The starting design is a nanobody against bacterial 30S ribosomal protein S9.

Target sequence: MAIQQNYGTGRRKTSAARVFLRKGSGAIEVNGKTLEQFFGRETSRMIVRQPLELTQSADKFDIKVTVAGGGITGQAGAIRLGIARALIEYDETLKQPLRKAGFVTRDAREVERLNLVS

Starting nanobody: QVQLQESGGGLVQPGGSLRLSCIASGRTSDANTMGWFRQVPGKERTFVSGILLKVDFAYYVNSVKGRFTISRDRAKNTVYLQMNSLKPEDTAVYYCAAEEAPDFTTYWGQGTQVTVSS

The two are predicted to dock like this:
């Protein structure tokens, strides 16, 4: 039985994130730590959660993230973009609201540069 | 470059209501989101409520859902927090915050005290 997950990448400044969504209860793991353990600042945690709140998905997925490079704000931004892209892969109808909110860019080359998983 | 001024705090009895206002000035067209955080002495600021300005989407920490309502008046560059059914646990300094894209710079107001006491 294949594992069902959705994937998205994001980059902000020098930060790069790979985001994996699976059906779940809302747990977020970043580099092996909980969101609260990884980001000490509440503002960074809020940034990461924004796409999930907008799409009413905060309790629908378990999310694993690997992130590297840059500082804390760049990492939070990269993760937010990766989450938004993974949500669009899950459900393309989310693309318009996520784009209107400013969470997703149109730069396909940015996505390809950050797709290092395979 | 974004300047924020809170008002509307005060002393109120448990079960009471207050409405906080946050007027934004300066370069407000760059803001992605605005919101409210609160701080009890000796603790970090914690998230209360936010609004995604491009789509007027409100979201809340679980402990205030159903009691607090964030809204905004685009013409006045003002964000409101209507706080109903106040509890002693809501006592804190409330800060307005704005997140400016693209750098995720967070701007803070000076804070307004909310005191809920029996």
């Amino acid at each position: 039985m294949a594992i069902q997950q959705n994937y998205g990448t994001g980059r902000r400044k020098t930060s790069a994130a790979r985001v994996f969504l699976r059906k779940g209860s809302g747990a977020i793991e970043v580099n092996g730590k909980t969101l609260e353990q990884f980001f000490g600042r509440e503002t960074s945690r809020m940034i990461v959660r924004q796409p999930l709140e907008l799409t009413q998905s905060a309790d629908k997925f378990d999310i694993k993230v690997t992130v590297a490079g840059g500082g804390i704000t760049g990492q939070a931004g990269a993760i937010r973009l990766g989450i938004a892209r993974a949500l669009i892969e899950y459900d393309e109808t989310l693309k318009q609201p996520l784009r209107k909110a400013g969470f997703v860019t149109r730069d396909a080359r940015e996505v390809e540069r950050l797709n290092l998983v395979s | 470059q974004v300047q924020l001024q809170e008002s509307g705090g005060g002393l109120v009895q448990p079960g009471g209501s207050l409405r906080l206002s946050c007027i934004a000035s300066g370069r407000t067209s760059d803001a992605n989101t605005m919101g409210w955080f609160r701080q009890v002495p000796g603790k970090e600021r914690t998230f209360v409520s936010g609004i995604l300005l491009k789509v007027d989407f409100a979201y809340y920490v679980n402990s205030v859902k159903g009691r607090f309502t964030i809204s905004r008046d685009r013409a006045k560059n003002t964000v409101y927090l209507q706080m109903n059914s106040l509890k002693p646990e809501d006592t804190a300094v409330y800060y307005c915050a704005a997140e400016e894209a693209p750098d995720f710079t967070t701007y803070w107001g000076q804070g307004t005290q909310v005191t809920v006491s029996s």

Residues are numbered sequentially along each chain, not by an antibody scheme. The nanobody lies across a largely helical surface. Its framework covers target Glu42, Thr43 and Met46, CDR2 sits around target Leu54 and Ala101, and CDR3 reaches target Ile47, Arg80 and Arg12. All structures and binding effects here are computed, not measured. Each trial alters the incumbent, the best design so far.

Trial 1 combines Leu52→Thr and Phe104→Trp. Leu52 touches target Gln50, Leu54 and Phe103, while Phe104 lies against target Arg12, Ile47, Thr73, Gly77 and Arg80. The variant is predicted to bind far more weakly and is dropped. It has no reliable pose, so contacts cannot explain the loss.

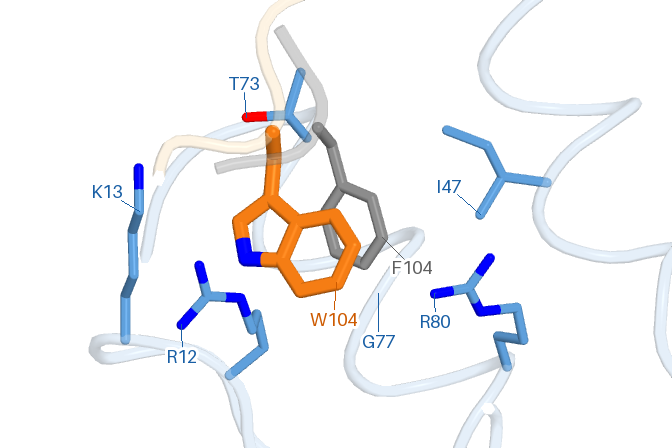
Phe104→Trp overlaid on the incumbent's pose, old side chain gray and new orange, with target Arg12, Ile47 and Arg80 in blue. Each close-up shows one of several predicted models, with close polar atoms joined by dashes; a bond that most other predictions lack is treated as absent in the text.

Trial 2 makes Lys54→Arg and Glu99→Ser. Lys54 touches target Ala101; Glu99 meets target Ile47 and forms a salt bridge with Arg80. Predicted binding tightens, and both substitutions enter the incumbent. Arg54 rests on target Gly102, Ser99 has no steady partner, and binder Asp103 loses its salt bridge to target Arg12. These contacts do not readily explain the gain.

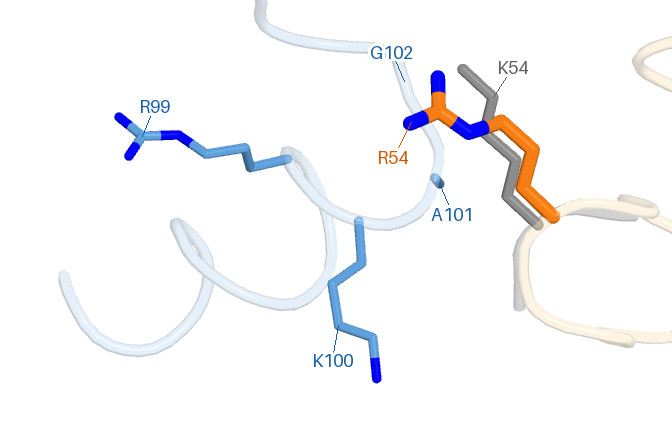
Lys54→Arg beside target Lys100, Ala101 and Gly102.

Trial 3 tests Arg54→His, at the contact with target Gly102, and Thr106→Val, where threonine grazes target Thr43. Binding is predicted to be much weaker. The variant cannot be placed confidently, leaving the cause open.

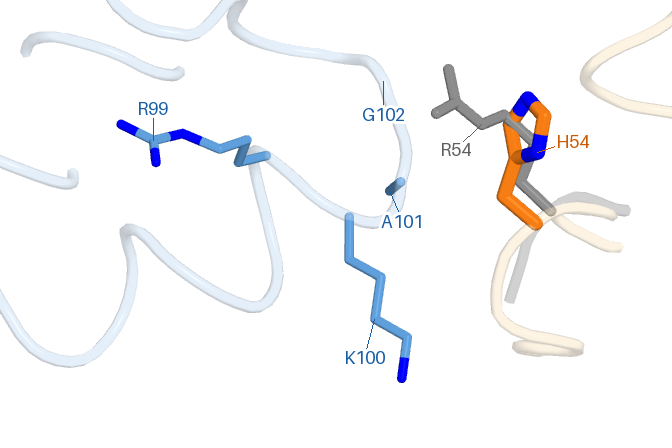
Arg54→His near target Ala101 and Gly102.

Trial 4 pairs Arg54→Val, again beside target Gly102, with Phe57→Met, replacing a ring that covers target Glu53 and Leu54. This design is expected to bind far more weakly. No dependable pose emerges, and either substitution could be responsible.

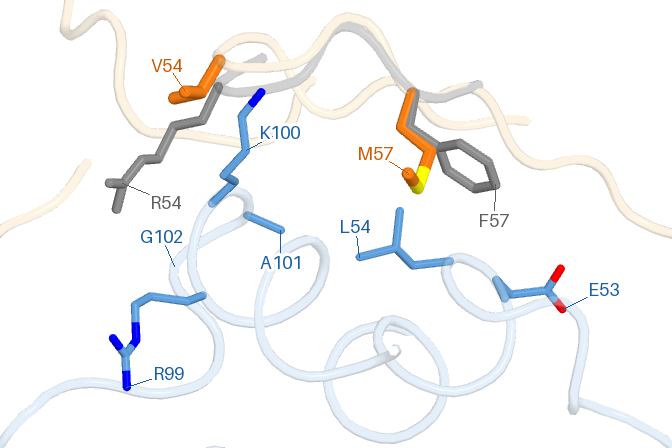
Phe57→Met and Arg54→Val overlaid on the incumbent's pose, with target Glu53, Leu54 and Gly102.

In trial 5, Arg54→Gly removes the side chain touching target Gly102, and Phe104→Ile replaces the ring against target Ile47, Arg80 and their neighbours. The prediction is much weaker binding, with no trustworthy pose to interpret.

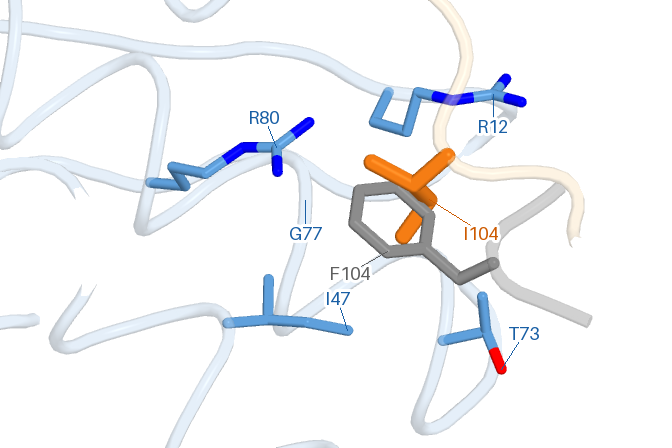
Phe104→Ile among target Arg12, Ile47, Thr73 and Arg80.

Trial 6 introduces Leu52→Phe and Tyr59→Arg. Leu52 sits against target Gln50, Leu54 and Phe103; Tyr59 touches target Met46 and Glu53 and hydrogen-bonds to Gln50. Modelled binding weakens sharply. The pose is uncertain, so crowding by the larger residue at binder position 52 is only a possibility.

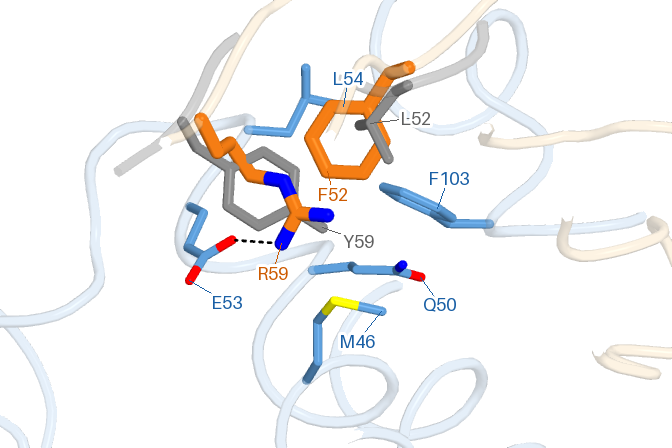
Tyr59→Arg and Leu52→Phe facing target Met46, Gln50, Glu53, Leu54 and Phe103.

Trial 7 couples Thr33→Ser with Tyr59→Glu. Thr33 only brushes target Met46 and Gln50, both of which Tyr59 also contacts. The variant is predicted to bind far more weakly, so the trial 2 design remains the incumbent. Glutamate might be repelled by target Glu53, but there is no reliable pose to confirm this.

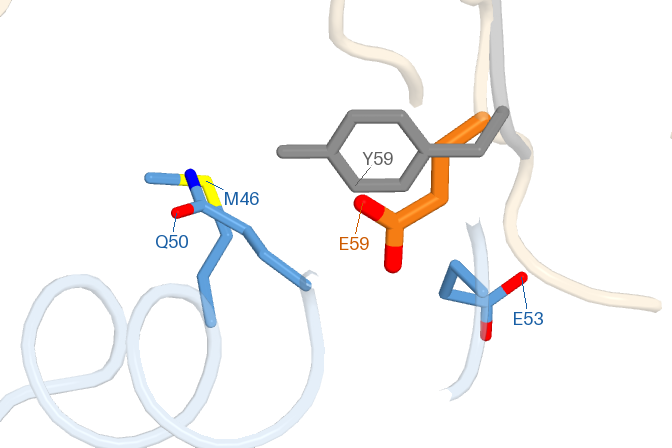
Tyr59→Glu overlaid on the incumbent's pose, near target Met46, Gln50 and Glu53.

Trial 8 makes the single substitution Ser99→Ile, where serine has no lasting target contact. The result is predicted to bind much more tightly and becomes the incumbent. Ile99 packs against target Thr43. Elsewhere, binder Thr33 now touches target Met46 and hydrogen-bonds to Gln50, and binder Pro102 packs against target Arg12. The branched hydrophobic side chain probably fills space that serine left empty, helping nearby loops settle.

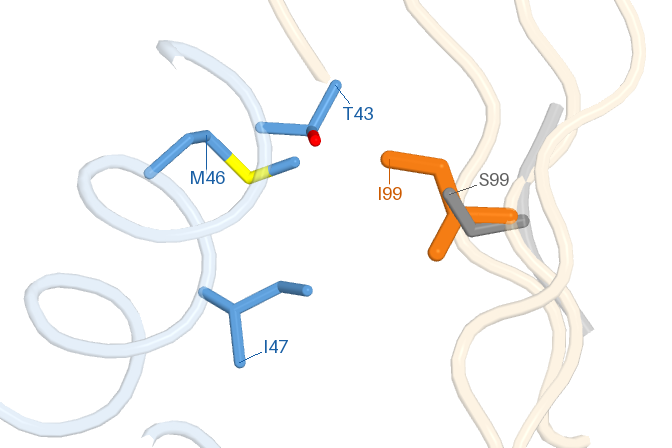
Ser99→Ile beside target Thr43, Met46 and Ile47.

Trial 9 joins Asp30→Ala, at a position with no steady partner, to Phe104→Leu, where the ring meets target Ile47, Thr73, Gly77 and Arg80. Tighter binding is predicted, and both are carried forward. Ala30 also lacks a steady partner, Leu104 keeps only target Ile47, and binder Ile99 moves from target Thr43 to Ile47. Packing around that isoleucine may improve, though neither substitution can be credited alone.

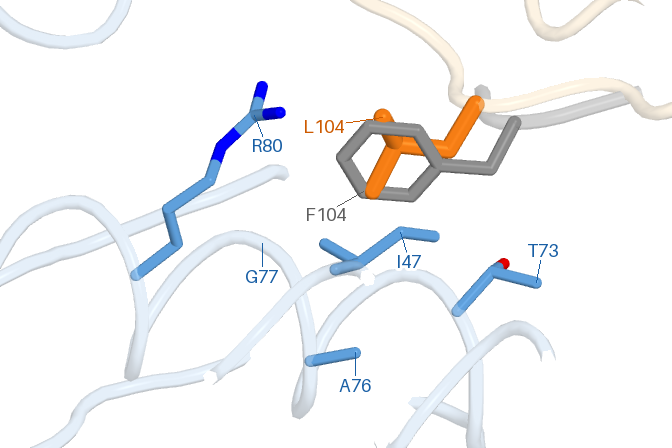
Phe104→Leu with target Ile47, Thr73, Gly77 and Arg80.

Trial 10 tests Phe57→Asn and Asp103→Phe. Phe57 covers target Glu53 and Leu54, and Asp103 by now has its salt bridge to target Arg12 again. Predicted binding is far weaker. Asn57 retains only target Leu54, the new phenylalanine leans on target Lys13, and binder Phe47 loses its backbone hydrogen bond to target Glu42. Giving up both ring packing and a charge pair is a plausible cause.

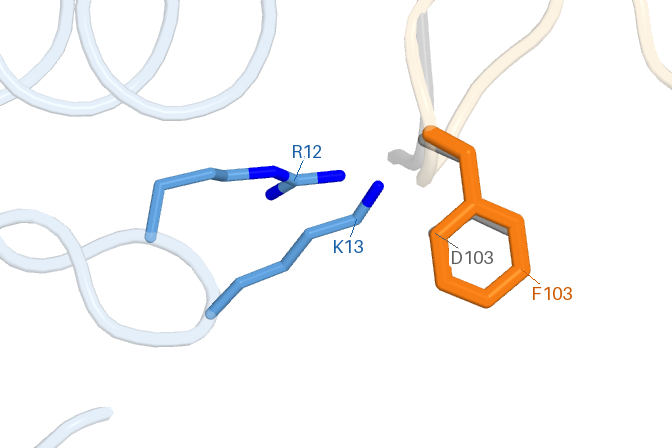
Asp103→Phe next to target Arg12 and Lys13.

Trial 11 makes Leu52→Tyr alone, against target Gln50, Leu54 and Phe103. The nanobody is predicted to bind much more weakly. Tyrosine keeps those partners and even adds a hydrogen bond to the Gln50 backbone, but binder Ile99 slips from target Ile47 to Met46. The bulky ring may be accommodated at the expense of fit elsewhere.

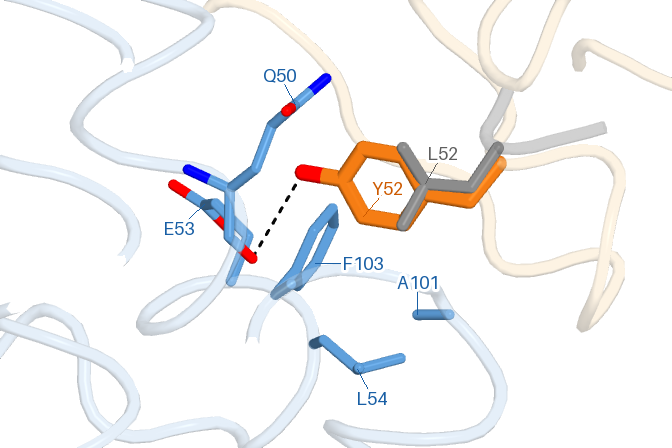
Leu52→Tyr among target Gln50, Leu54 and Phe103.

Trial 12 combines Asn32→Tyr and Val55→Ile. Asn32 hydrogen-bonds to the backbone of target Ala101, and Val55 touches target Lys100 and Ala101. Computed binding weakens greatly. Ile55 keeps valine's partners, but Tyr32 holds none steadily, the pose shifts, and binder Leu52 leaves target Gln50 and Leu54. The lost hydrogen bond may have helped position the nanobody.

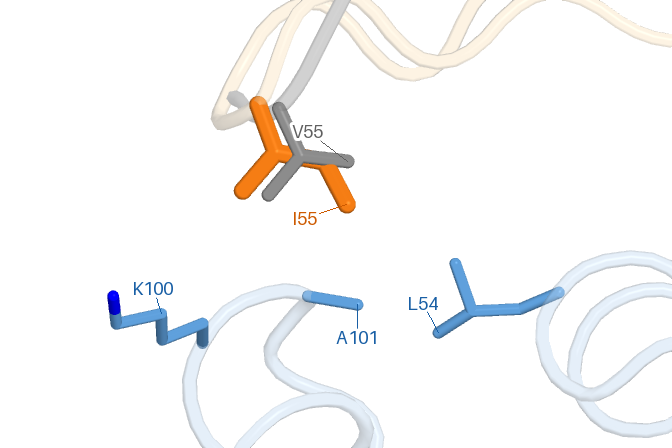
Val55→Ile near target Leu54, Lys100 and Ala101.

Trial 13 pairs Phe57→Met with Tyr59→Lys. Both rings touch target Glu53; Phe57 also meets target Leu54, and Tyr59 target Met46 and Gln50. Much weaker binding is predicted. Met57 keeps only target Leu54, while Lys59 forms a salt bridge with target Glu53 but abandons Met46 and Gln50. The new charge pair apparently cannot repay the lost packing and hydrogen bond.

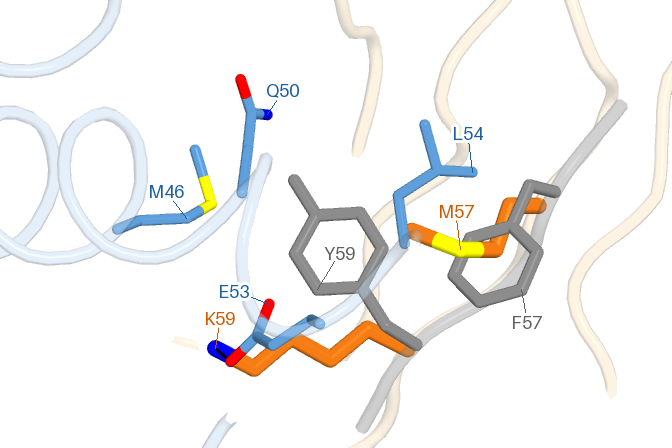
Tyr59→Lys and Phe57→Met along target Met46, Gln50, Glu53 and Leu54.

Trial 14 introduces Leu52→Ile, against target Gln50, Leu54 and Phe103, and Ile99→Arg, against target Ile47. The variant is expected to bind far more weakly. Its placement is unreliable, although putting a charge on a hydrophobic contact could well be costly.

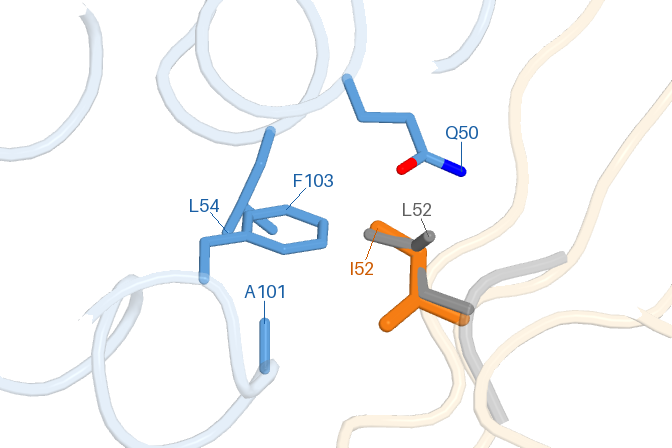
Leu52→Ile with target Gln50, Leu54 and Phe103.

Trial 15 isolates Phe57→Met, over target Glu53 and Leu54. On its own, it is predicted to weaken binding greatly. Met57 touches only target Leu54, and binder Leu52 loses target Gln50 and Leu54. This suggests that the ring both covers the helix and supports the neighbouring leucine.

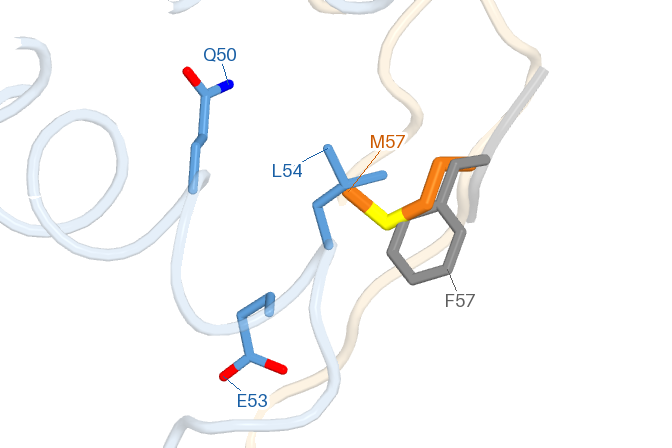
Phe57→Met beside target Gln50, Glu53 and Leu54.

Trial 16 tries Phe57→Leu at the same contact with target Glu53 and Leu54. Again the design is predicted to bind much more weakly. Leu57 misses target Glu53, and binder Leu52 suffers the same losses as with methionine. Hydrophobicity alone seems insufficient without a broad, flat ring.

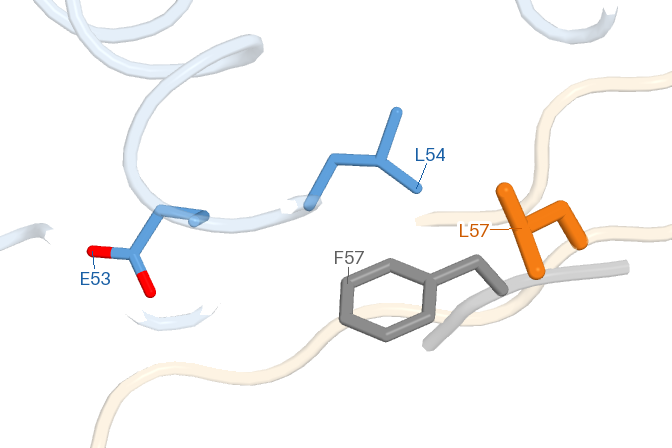
Phe57→Leu over target Glu53 and Leu54.

Trial 17 makes Arg54→Lys and Val55→Glu. Arg54 now rests on target Ala101 and Gly102, and Val55 on target Lys100 and Ala101. Predicted binding falls steeply, and the incumbent stays. Lys54 merely skims target Lys100; Glu55 touches target Ala101 and hydrogen-bonds to its backbone but loses Lys100. Binder Leu52 also parts from target Gln50, so looser CDR2 packing is a likely explanation.

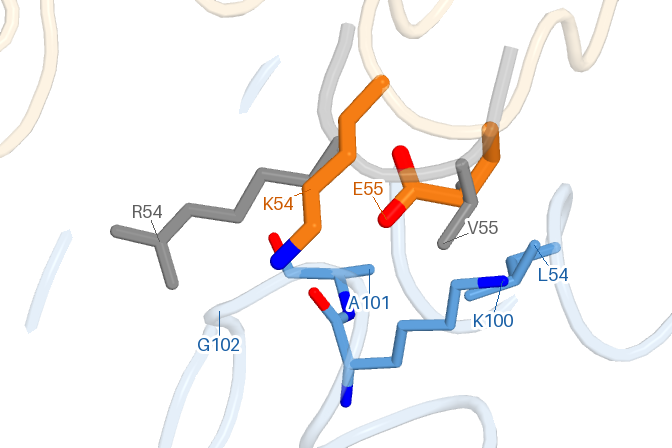
Val55→Glu and Arg54→Lys near target Lys100, Ala101 and Gly102.

The best design overall comes from trial 9. It carries Asp30→Ala, Lys54→Arg, Glu99→Ile (by way of serine) and Phe104→Leu, has a confidently modelled interface, and is predicted to bind far more tightly than the start.

Final nanobody: QVQLQESGGGLVQPGGSLRLSCIASGRTSAANTMGWFRQVPGKERTFVSGILLRVDFAYYVNSVKGRFTISRDRAKNTVYLQMNSLKPEDTAVYYCAAIEAPDLTTYWGQGTQVTVSS

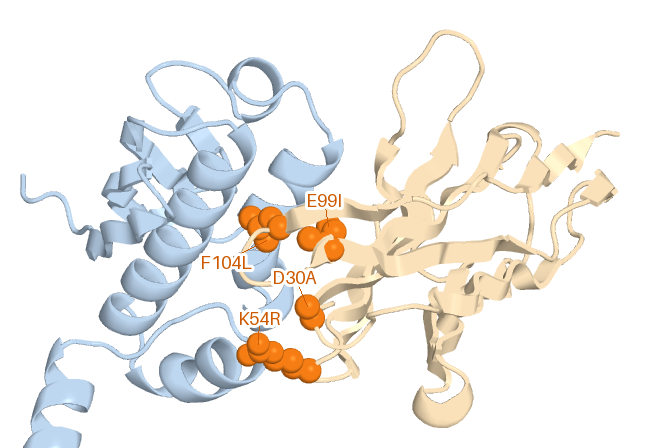
The final complex, with the target pale blue, the binder pale orange and side chains that differ from the start as orange spheres.

Against this target, the predictions favor closely fitted hydrophobic side chains along the helices. The clearest evidence supports isoleucine at binder position 99, near target Thr43 and Ile47; phenylalanine at 57, over target Glu53 and Leu54; and leucine at 52, against target Gln50, Leu54 and Phe103. Binder Arg54, Leu104 and Ala30 belong to favored combinations but were never tested alone.

Around this core, the favored design keeps hydrogen bonds from Thr33 and Tyr59 to target Gln50 and from Asn32 to target Ala101, a compact Val55 against target Lys100 and Ala101, and an acidic Asp103 facing target Arg12. Framework Phe37, Glu44, Phe47 and Trp108 complete the interface and were not varied. The predictions disfavor a bulky ring at binder position 52, loss of the ring at 57, and combinations that trade established packing for a new charge or hydrogen bond.